Target, retinoblastoma-binding protein 5 from an arthropod: MNLELLESFGQNYPEEFDGTLDCISRAVTCTFNRKGTLLAVGCNDGRVVIWDFLTRGIAKIISAHVHPVCSVSWSRDGRRLVSACTDNTVTVWHVLSGECQHRYRFPSPILKVQFCPRGRGSILVCPLKHAPVVVTLDEGHRVLPVDDDGDLNIIATFDRRGRYIYTGNARGRVLVLQASDFKETRTICTPHLHLLRMMR

Starting design, a 78-residue minibinder: MPRTLEPGVDSIFAFQYRAGDPEGEARALEQARALVAAFEEQARRRGLRLVASISFSESDSPDATRRAVQLSARLEPR

Computed backbone of the complex, before any changes:
């Protein structure tokens, strides 16, 4: 999160940004929707705050969790958010109503959650020390096939169009899977620092 | 010691084994089935219904050596 940018806004509108200042100090993670008009902020107190850049104010506050929110992601159509909490849960929210639509518990803390960019209702979840999992709402889950038993931390991401899933480990090995059937299409060996950049 | 399930929350489990290891596969499946049986008893004692599924992870890739028995479980009202 870029706190410098948000603080510069506060200099001109102190009363307008009081809630924003509280959100910044408690922020753990944030992400824009696909259009770049809404910012979802996961907070260390368990809230998910949605900032609307068009109205320049808080559009919604979801009292999502009671423990820190460590990852958030927008659905392609912007109607849903997924949030991961440090209590090992992943929860899907309907943005307008603020209601929980689905909740999942994993055996370990969550490193990352991500909606599929294609809008199929699939969510990529990266649990600590476990293989990444794709959860498809109302259907089930699929554990991604990883090729290295000795690497306890596997990070994954969809490509921009949601056709492929990139998986990587701390040794710099990258697998590229087709998102439709999880068949491996490519293996790339890169330095571990390059892997971290690619997973951002 | 199986965890207490929360009604309305899907609990997700994976029991990994190596491709070409029938003993590991059998052990992973046995672990999943034992957990389902424990959850069935938990549901019965609490007057709830267990909804669970067991499946195998799929991979056609010859380079992928890891497989998993996948389990999803939740409790619902009767």
């Amino acid at each position: 999160m870029n706190l410098e940018l948000l603080e510069s806004f506060g200099q001109n509108y102190p009363e307008e940004f009081d809630g924003t200042l509280d959100c910044i100090s408690r922020a753990v993670t944030c992400t824009f929707n696909r259009k770049g008009t809404l910012l979802a902020v996961g907070c260390n107190d368990g809230r998910v705050v949605i900032w609307d850049f068009l109205t320049r104010g808080i559009a919604k506050i979801i009292s999502a969790h009671v423990h820190p929110v460590c990852s958030v992601s927008w659905s392609r159509d912007g109607r849903r958010l997924v949030s991961a909490c440090t209590d090992n849960t992943v929860t899907v929210w309907h943005v307008l109503s603020g209601e929980c639509q689905h909740r999942y518990r994993f055996p370990s803390p969550i490193l990352k959650v991500q909606f599929c960019p294609r809008g199929r209702g699939s969510i990529l979840v990266c649990p600590l020390k476990h293989a990444p999992v794709v959860v498809t709402l109302d259907e089930g889950h699929r554990v991604l096939p990883v090729d290295d038993d000795g690497d306890l931390n596997i990070i994954a991401t969809f490509d921009r169009r949601g056709r492929y899933i990139y998986t990587g480990n701390a040794r710099g090995r990258v697998l590229v899977l087709q998102a439709s059937d999880f068949k491996e299409t490519r293996t790339i060996c890169t330095p571990h620092l390059h892997l971290l950049r690619m997973m951002r | 010691m199986p965890r207490t399930l929360e009604p309305g929350v899907d609990s997700i489990f994976a029991f990994q084994y190596r491709a070409g290891d029938p003993e590991g596969e059998a052990r992973a499946l046995e672990q999943a089935r034992a957990l389902v049986a424990a959850f069935e008893e938990q549901a019965r004692r609490r007057g709830l219904r267990l909804v669970a599924s067991i499946s195998f992870s799929e991979s056609d890739s010859p380079d992928a050596t890891r497989r998993a028995v996948q389990l999803s479980a939740r409790l619902e009202p009767r």

The site centered on two stretches of the target. Binder Asp10 and Ile12 paired backbone to backbone with the strand carrying target Arg103 and Arg105, while binder Val9 lay against Arg103 and Tyr104. The binder's third strand and the preceding loop met target His141 through Val146, and that loop also approached target Glu184. Every structure and binding effect described here was computed, and none was measured.

## Candidate 1: positions 18, 66 and 72

The binder edits Arg18→Tyr, Arg66→Ile and Ser72→Asn were together predicted to weaken binding. In the starting design, the first template, Arg66 rested on target Val146, Ser72 grazed target His141, and Arg18 had no regular partner. The candidate could not be placed reliably, leaving the cause unclear.

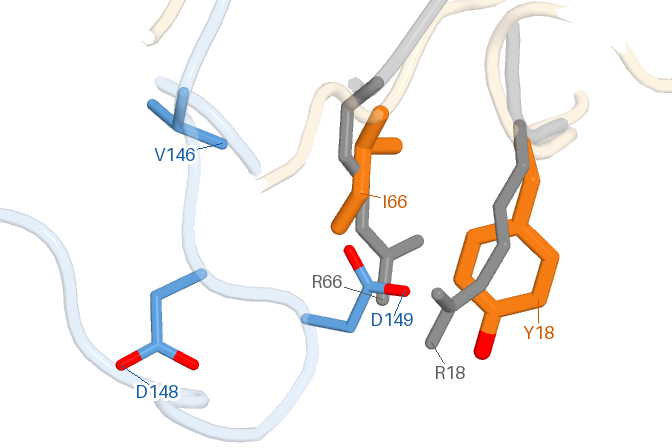
Arg66→Ile and Arg18→Tyr overlaid on the earlier pose near target Val146, Asp148 and Asp149, with old side chains gray, new ones orange and target residues blue. Throughout, dashed lines are the polar contacts of just the one model drawn; the text goes by what most predictions agree on, which may be fewer bonds.

## Candidate 2: position 63

With Asp63→Ser, predicted binding was greatly improved. Asp63 had held a negative charge close to target Glu184. Serine made no lasting contact here, so the benefit probably came from relieving repulsion. Binder Arg18 also gained a salt bridge to target Asp148. This candidate became the template.

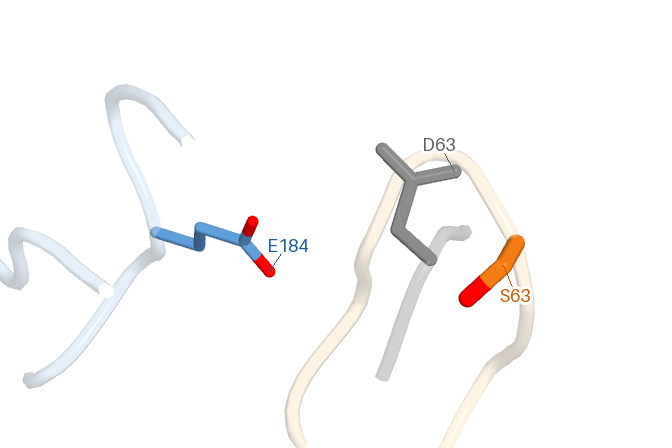
Asp63→Ser beside target Glu184.

## Candidate 3: positions 16, 57 and 61

Gln16→Leu, Ser57→Asp and Ser61→Ile left predicted binding essentially unchanged. Leu16 traded contacts with target Val143 and Leu144 for Leu152, Asp57 turned a hydrogen bond with target Arg142 into a salt bridge, and Ile61 settled against target Pro145, Leu175, Leu177 and Glu184. Losses elsewhere, including binder Arg18's salt bridge, may have offset these gains. The template was retained.

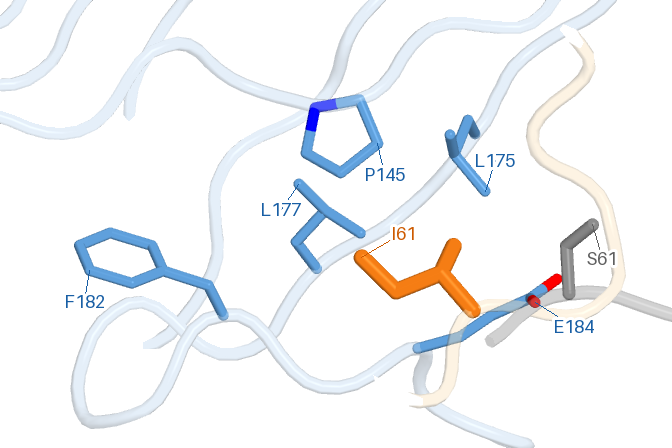
Ser61→Ile among target Pro145, Leu175, Leu177, Phe182 and Glu184.

## Candidate 4: position 57

Ser57→Asn made no appreciable difference to predicted binding and was not kept. Asparagine hydrogen-bonded to target Arg142, as serine had, and also reached the backbone of target Val143, but binder Arg18 lost its salt bridge.

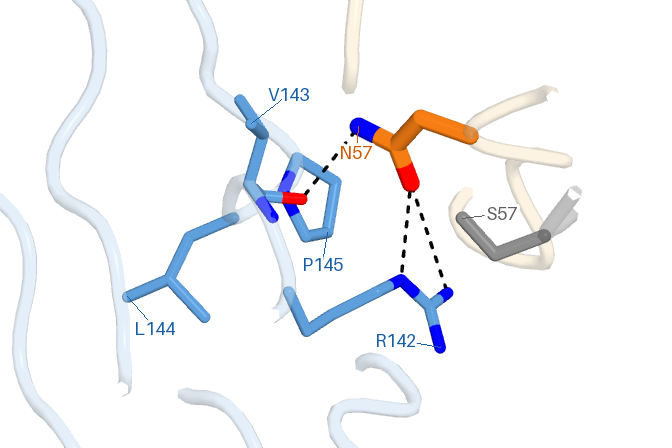
Ser57→Asn alongside target Arg142 through Pro145.

## Candidate 5: positions 6, 9 and 55

Glu6→Tyr, Val9→Leu and Ser55→Gly were predicted to weaken binding severely and were discarded. Glu6 had only brushed target Arg105, Val9 had nestled against target Arg103 and Tyr104, and Ser55 had no consistent target contact. No dependable pose emerged. Leucine may have fitted poorly, or glycine may have loosened the binder's second strand, but the edits could not be separated.

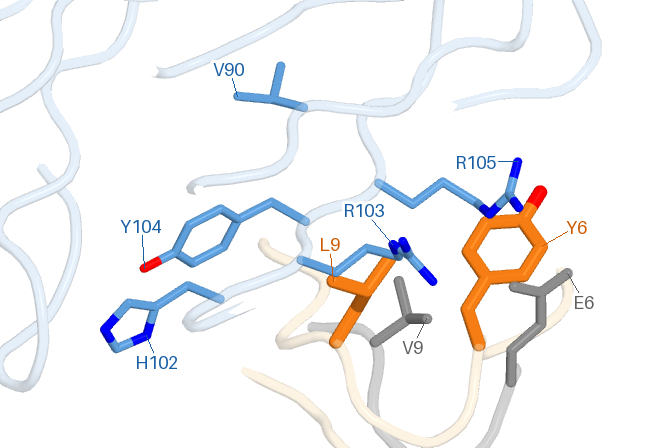
Glu6→Tyr and Val9→Leu overlaid on the earlier pose near target Val90 and His102 through Arg105.

## Candidate 6: position 11

Predicted binding improved with Ser11→Asp. Serine, on the binder's first strand, had scarcely reached target Arg105. Aspartate lay against it and formed a salt bridge, plausibly reinforcing the neighboring strand pairing. Binder Thr4 gained a backbone hydrogen bond to Arg105 too, although Arg18's salt bridge was lost. This became the template.

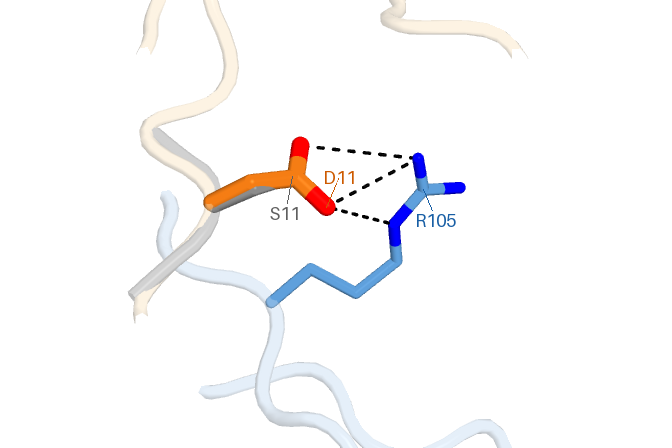
Ser11→Asp beside target Arg105.

## Candidate 7: positions 6, 59 and 72

Combining Glu6→Asp, Ser59→Asp and Ser72→Val reduced predicted binding. Asp6 gained a salt bridge to target Arg105 and Val72 leaned on target His141, but Asp59 gave up serine's faint contacts with target Arg142 and Pro145. Binder Glu58, Ala68 and Gln70 also lost contacts along target His141 through Val143, which may have outweighed the gains. The edits were dropped.

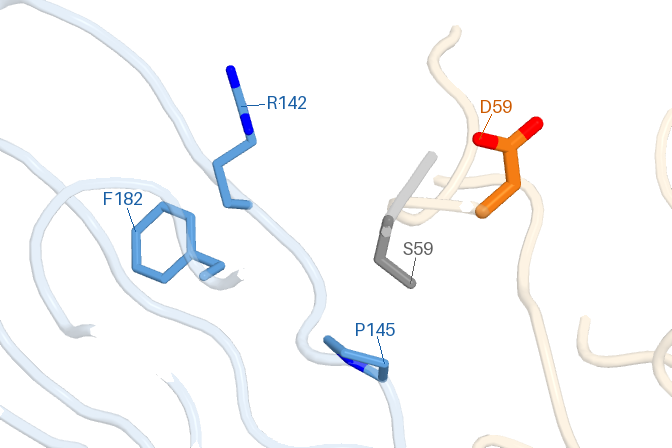
Ser59→Asp near target Arg142, Pro145 and Phe182.

## Candidate 8: position 66

Arg66→Val was predicted to weaken binding, so the template stood. Arginine had contacted target Val146 and formed a salt bridge with target Asp148. Valine touched both and paired its backbone with Val146, while binder Arg18 took over the salt bridge. These contacts did not readily explain the decline.

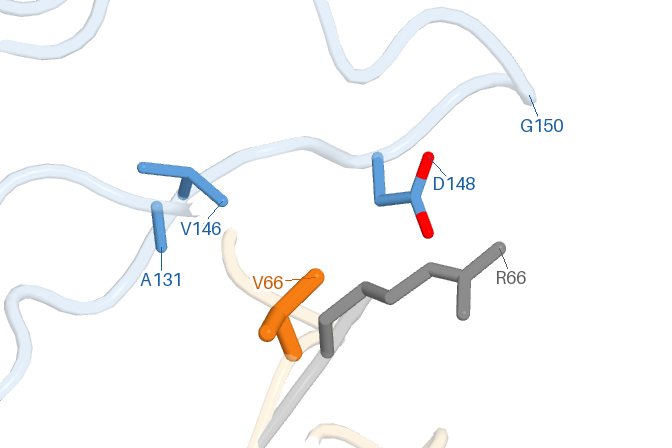
Arg66→Val near target Ala131, Val146, Asp148 and Gly150.

## Candidate 9: position 72

On its own, Ser72→Val reduced predicted binding and was set aside. Valine pressed more closely against target His141 than serine had, but binder Glu58 and Gln70 lost contacts with target Arg142, and binder Asp60 with target Lys183. Extra bulk here may have shifted the rest of the interface.

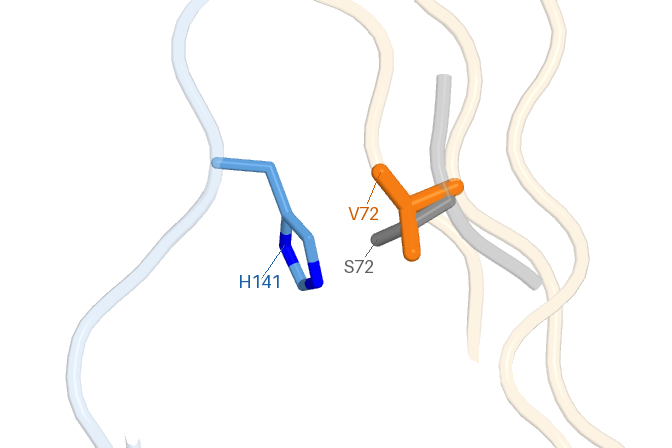
Ser72→Val beside target His141.

## Candidate 10: position 63

Predicted binding fell with Ser63→Pro. In the current template's model, Ser63 hydrogen-bonded to target Glu184 through both backbone and side chain. Proline, lacking a backbone NH and a hydroxyl, held no contact, and binder residues 61, 62 and 64 lost contacts with target Pro145 or Glu184. Removing the acid therefore seemed to be only part of serine's value, and serine stayed.

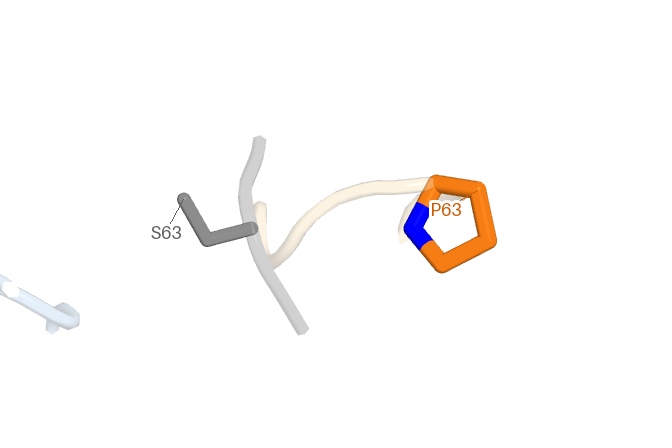
Ser63→Pro, with the old binder overlaid on the new pose and no target residue near enough to draw.

## Candidate 11: positions 5, 57 and 72

Leu5→Glu, Ser57→Asp and Ser72→Gln sharply reduced predicted binding and were not adopted. Asp57 formed a salt bridge with target Arg142 and Gln72 hydrogen-bonded to target His141, both replacing marginal contacts. However, Glu5 lost leucine's light touch on target Arg105, and backbone hydrogen bonds from binder Thr4 and Glu58 disappeared. No single edit could be blamed.

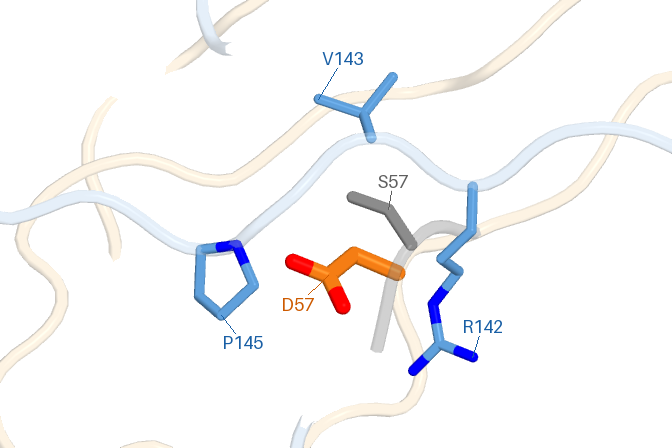
Ser57→Asp near target Arg142, Val143 and Pro145.

## Candidate 12: position 13

Predicted binding held steady with Phe13→Trp. Phenylalanine had skimmed target His141, whereas the larger ring rested on target Pro107. The new contact apparently added little, and the template kept phenylalanine.

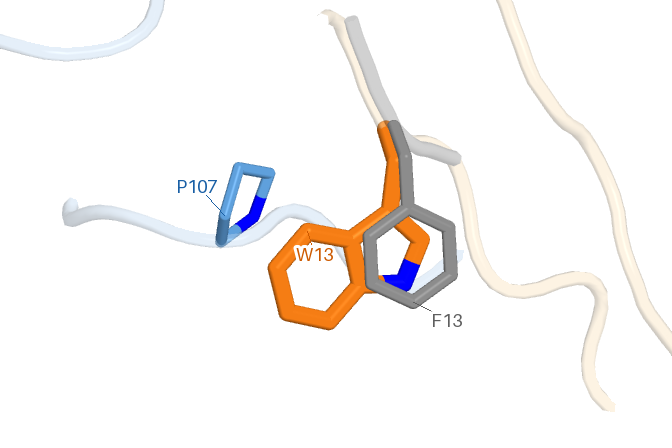
Phe13→Trp beside target Pro107.

## Candidate 13: position 16

Gln16→Glu was predicted to leave binding about the same. Glutamine had only loosely approached target His130, Ala131 and Leu152. Glutamate hydrogen-bonded to His130, and binder Ser63 gained a hydrogen bond to target Thr187, but the template remained in place.

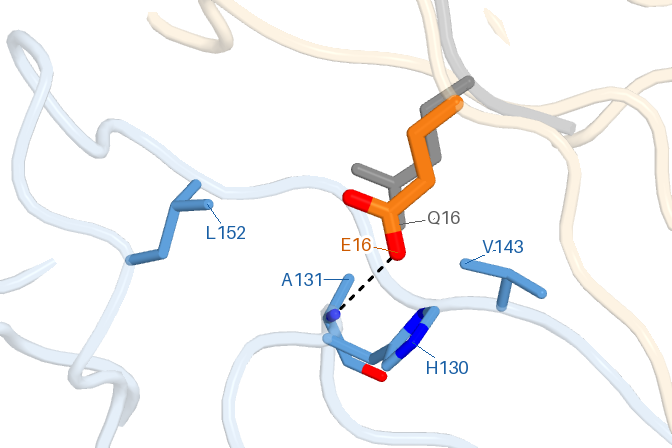
Gln16→Glu near target His130, Ala131, Val143 and Leu152.

## Candidate 14: position 57

Ser57→Asp alone had no clear effect on predicted binding and was not carried forward. A salt bridge to target Arg142 replaced serine's glancing contacts, while binder Glu58 lost its backbone hydrogen bond to that arginine. The changes may have cancelled out.

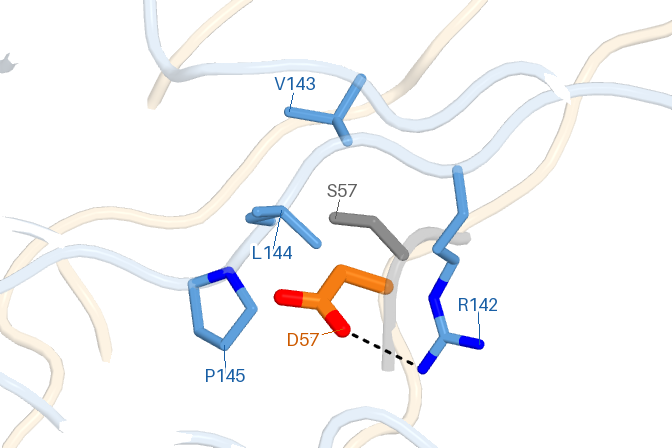
Ser57→Asp alongside target Arg142 through Pro145.

## Candidate 15: positions 16, 59 and 66

Gln16→Glu, Ser59→Val and Arg66→Val together were predicted to strengthen binding. Glu16 hydrogen-bonded to target His130 and the Ala131 backbone, and lay against Leu152. Val59 turned serine's slight contact with target Pro145 into nonpolar packing. Val66 gave up the Asp148 salt bridge, paired with the target Val146 backbone and also met Leu152. Binder Asp60 gained backbone pairing with target Glu184.

Singly, Glu16 had been neutral and Val66 unfavorable, so the gain could reflect Val59, never tested alone, or cooperation among the edits. All three entered the template.

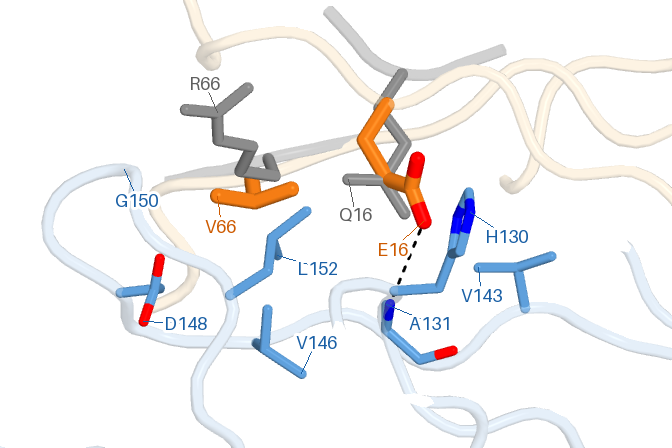
Arg66→Val and Gln16→Glu near target His130, Ala131, Val143, Val146, Asp148, Gly150 and Leu152.

## Candidate 16: position 9

Val9→Glu was predicted to weaken binding drastically and was rejected. Valine had sat against target Arg103 and Tyr104, and with glutamate the model found no convincing placement. Despite the nearby arginines, this spot seemed to call for a compact nonpolar side chain.

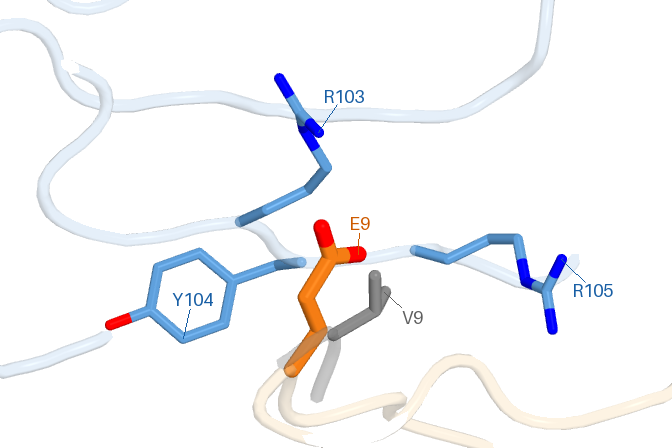
Val9→Glu overlaid on the earlier pose near target Arg103, Tyr104 and Arg105.

## What the predictions favored

The best design was candidate 15, carrying Ser11→Asp, Gln16→Glu, Ser59→Val, Asp63→Ser and Arg66→Val. Its interface was modelled with confidence, and predicted binding was far stronger than at the start.

Final sequence: MPRTLEPGVDDIFAFEYRAGDPEGEARALEQARALVAAFEEQARRRGLRLVASISFSEVDSPSATVRAVQLSARLEPR

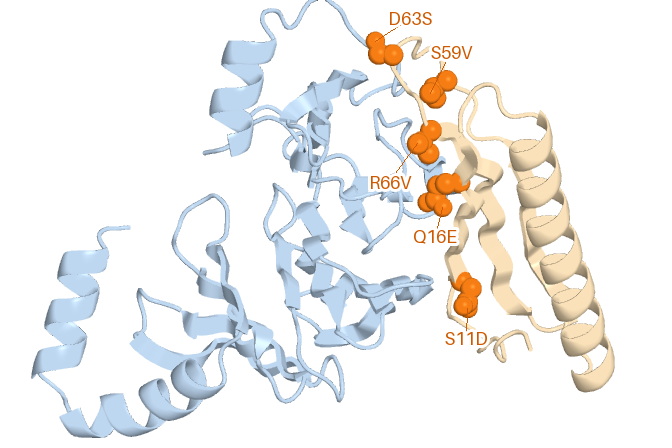
The final complex, with the target pale blue, the binder pale orange and side chains that differ from the start as orange spheres.

At target Arg103 through Phe106, the predictions favored backbone pairing through binder positions 10 and 12, nonpolar Val9 and Ile12 against Tyr104, and an acid at 11 facing Arg105. Beside target Glu184, they favored a small, neutral hydrogen-bond donor at 63. Valines at 59 and 66, against target Pro145 and Val146, were favored as a set with Glu16 facing His130. Binder Ala68 and Gln70 continued to hold the target's His141 through Val143 strand.

The predictions argued against aspartate or proline at 63, glutamate at 9, and Val66 alone. They also discouraged enlarging Ser72, although only valine was tested singly. Added contacts at 13 and 57 brought no predicted benefit, so a new contact was best judged alongside what the rest of the interface lost.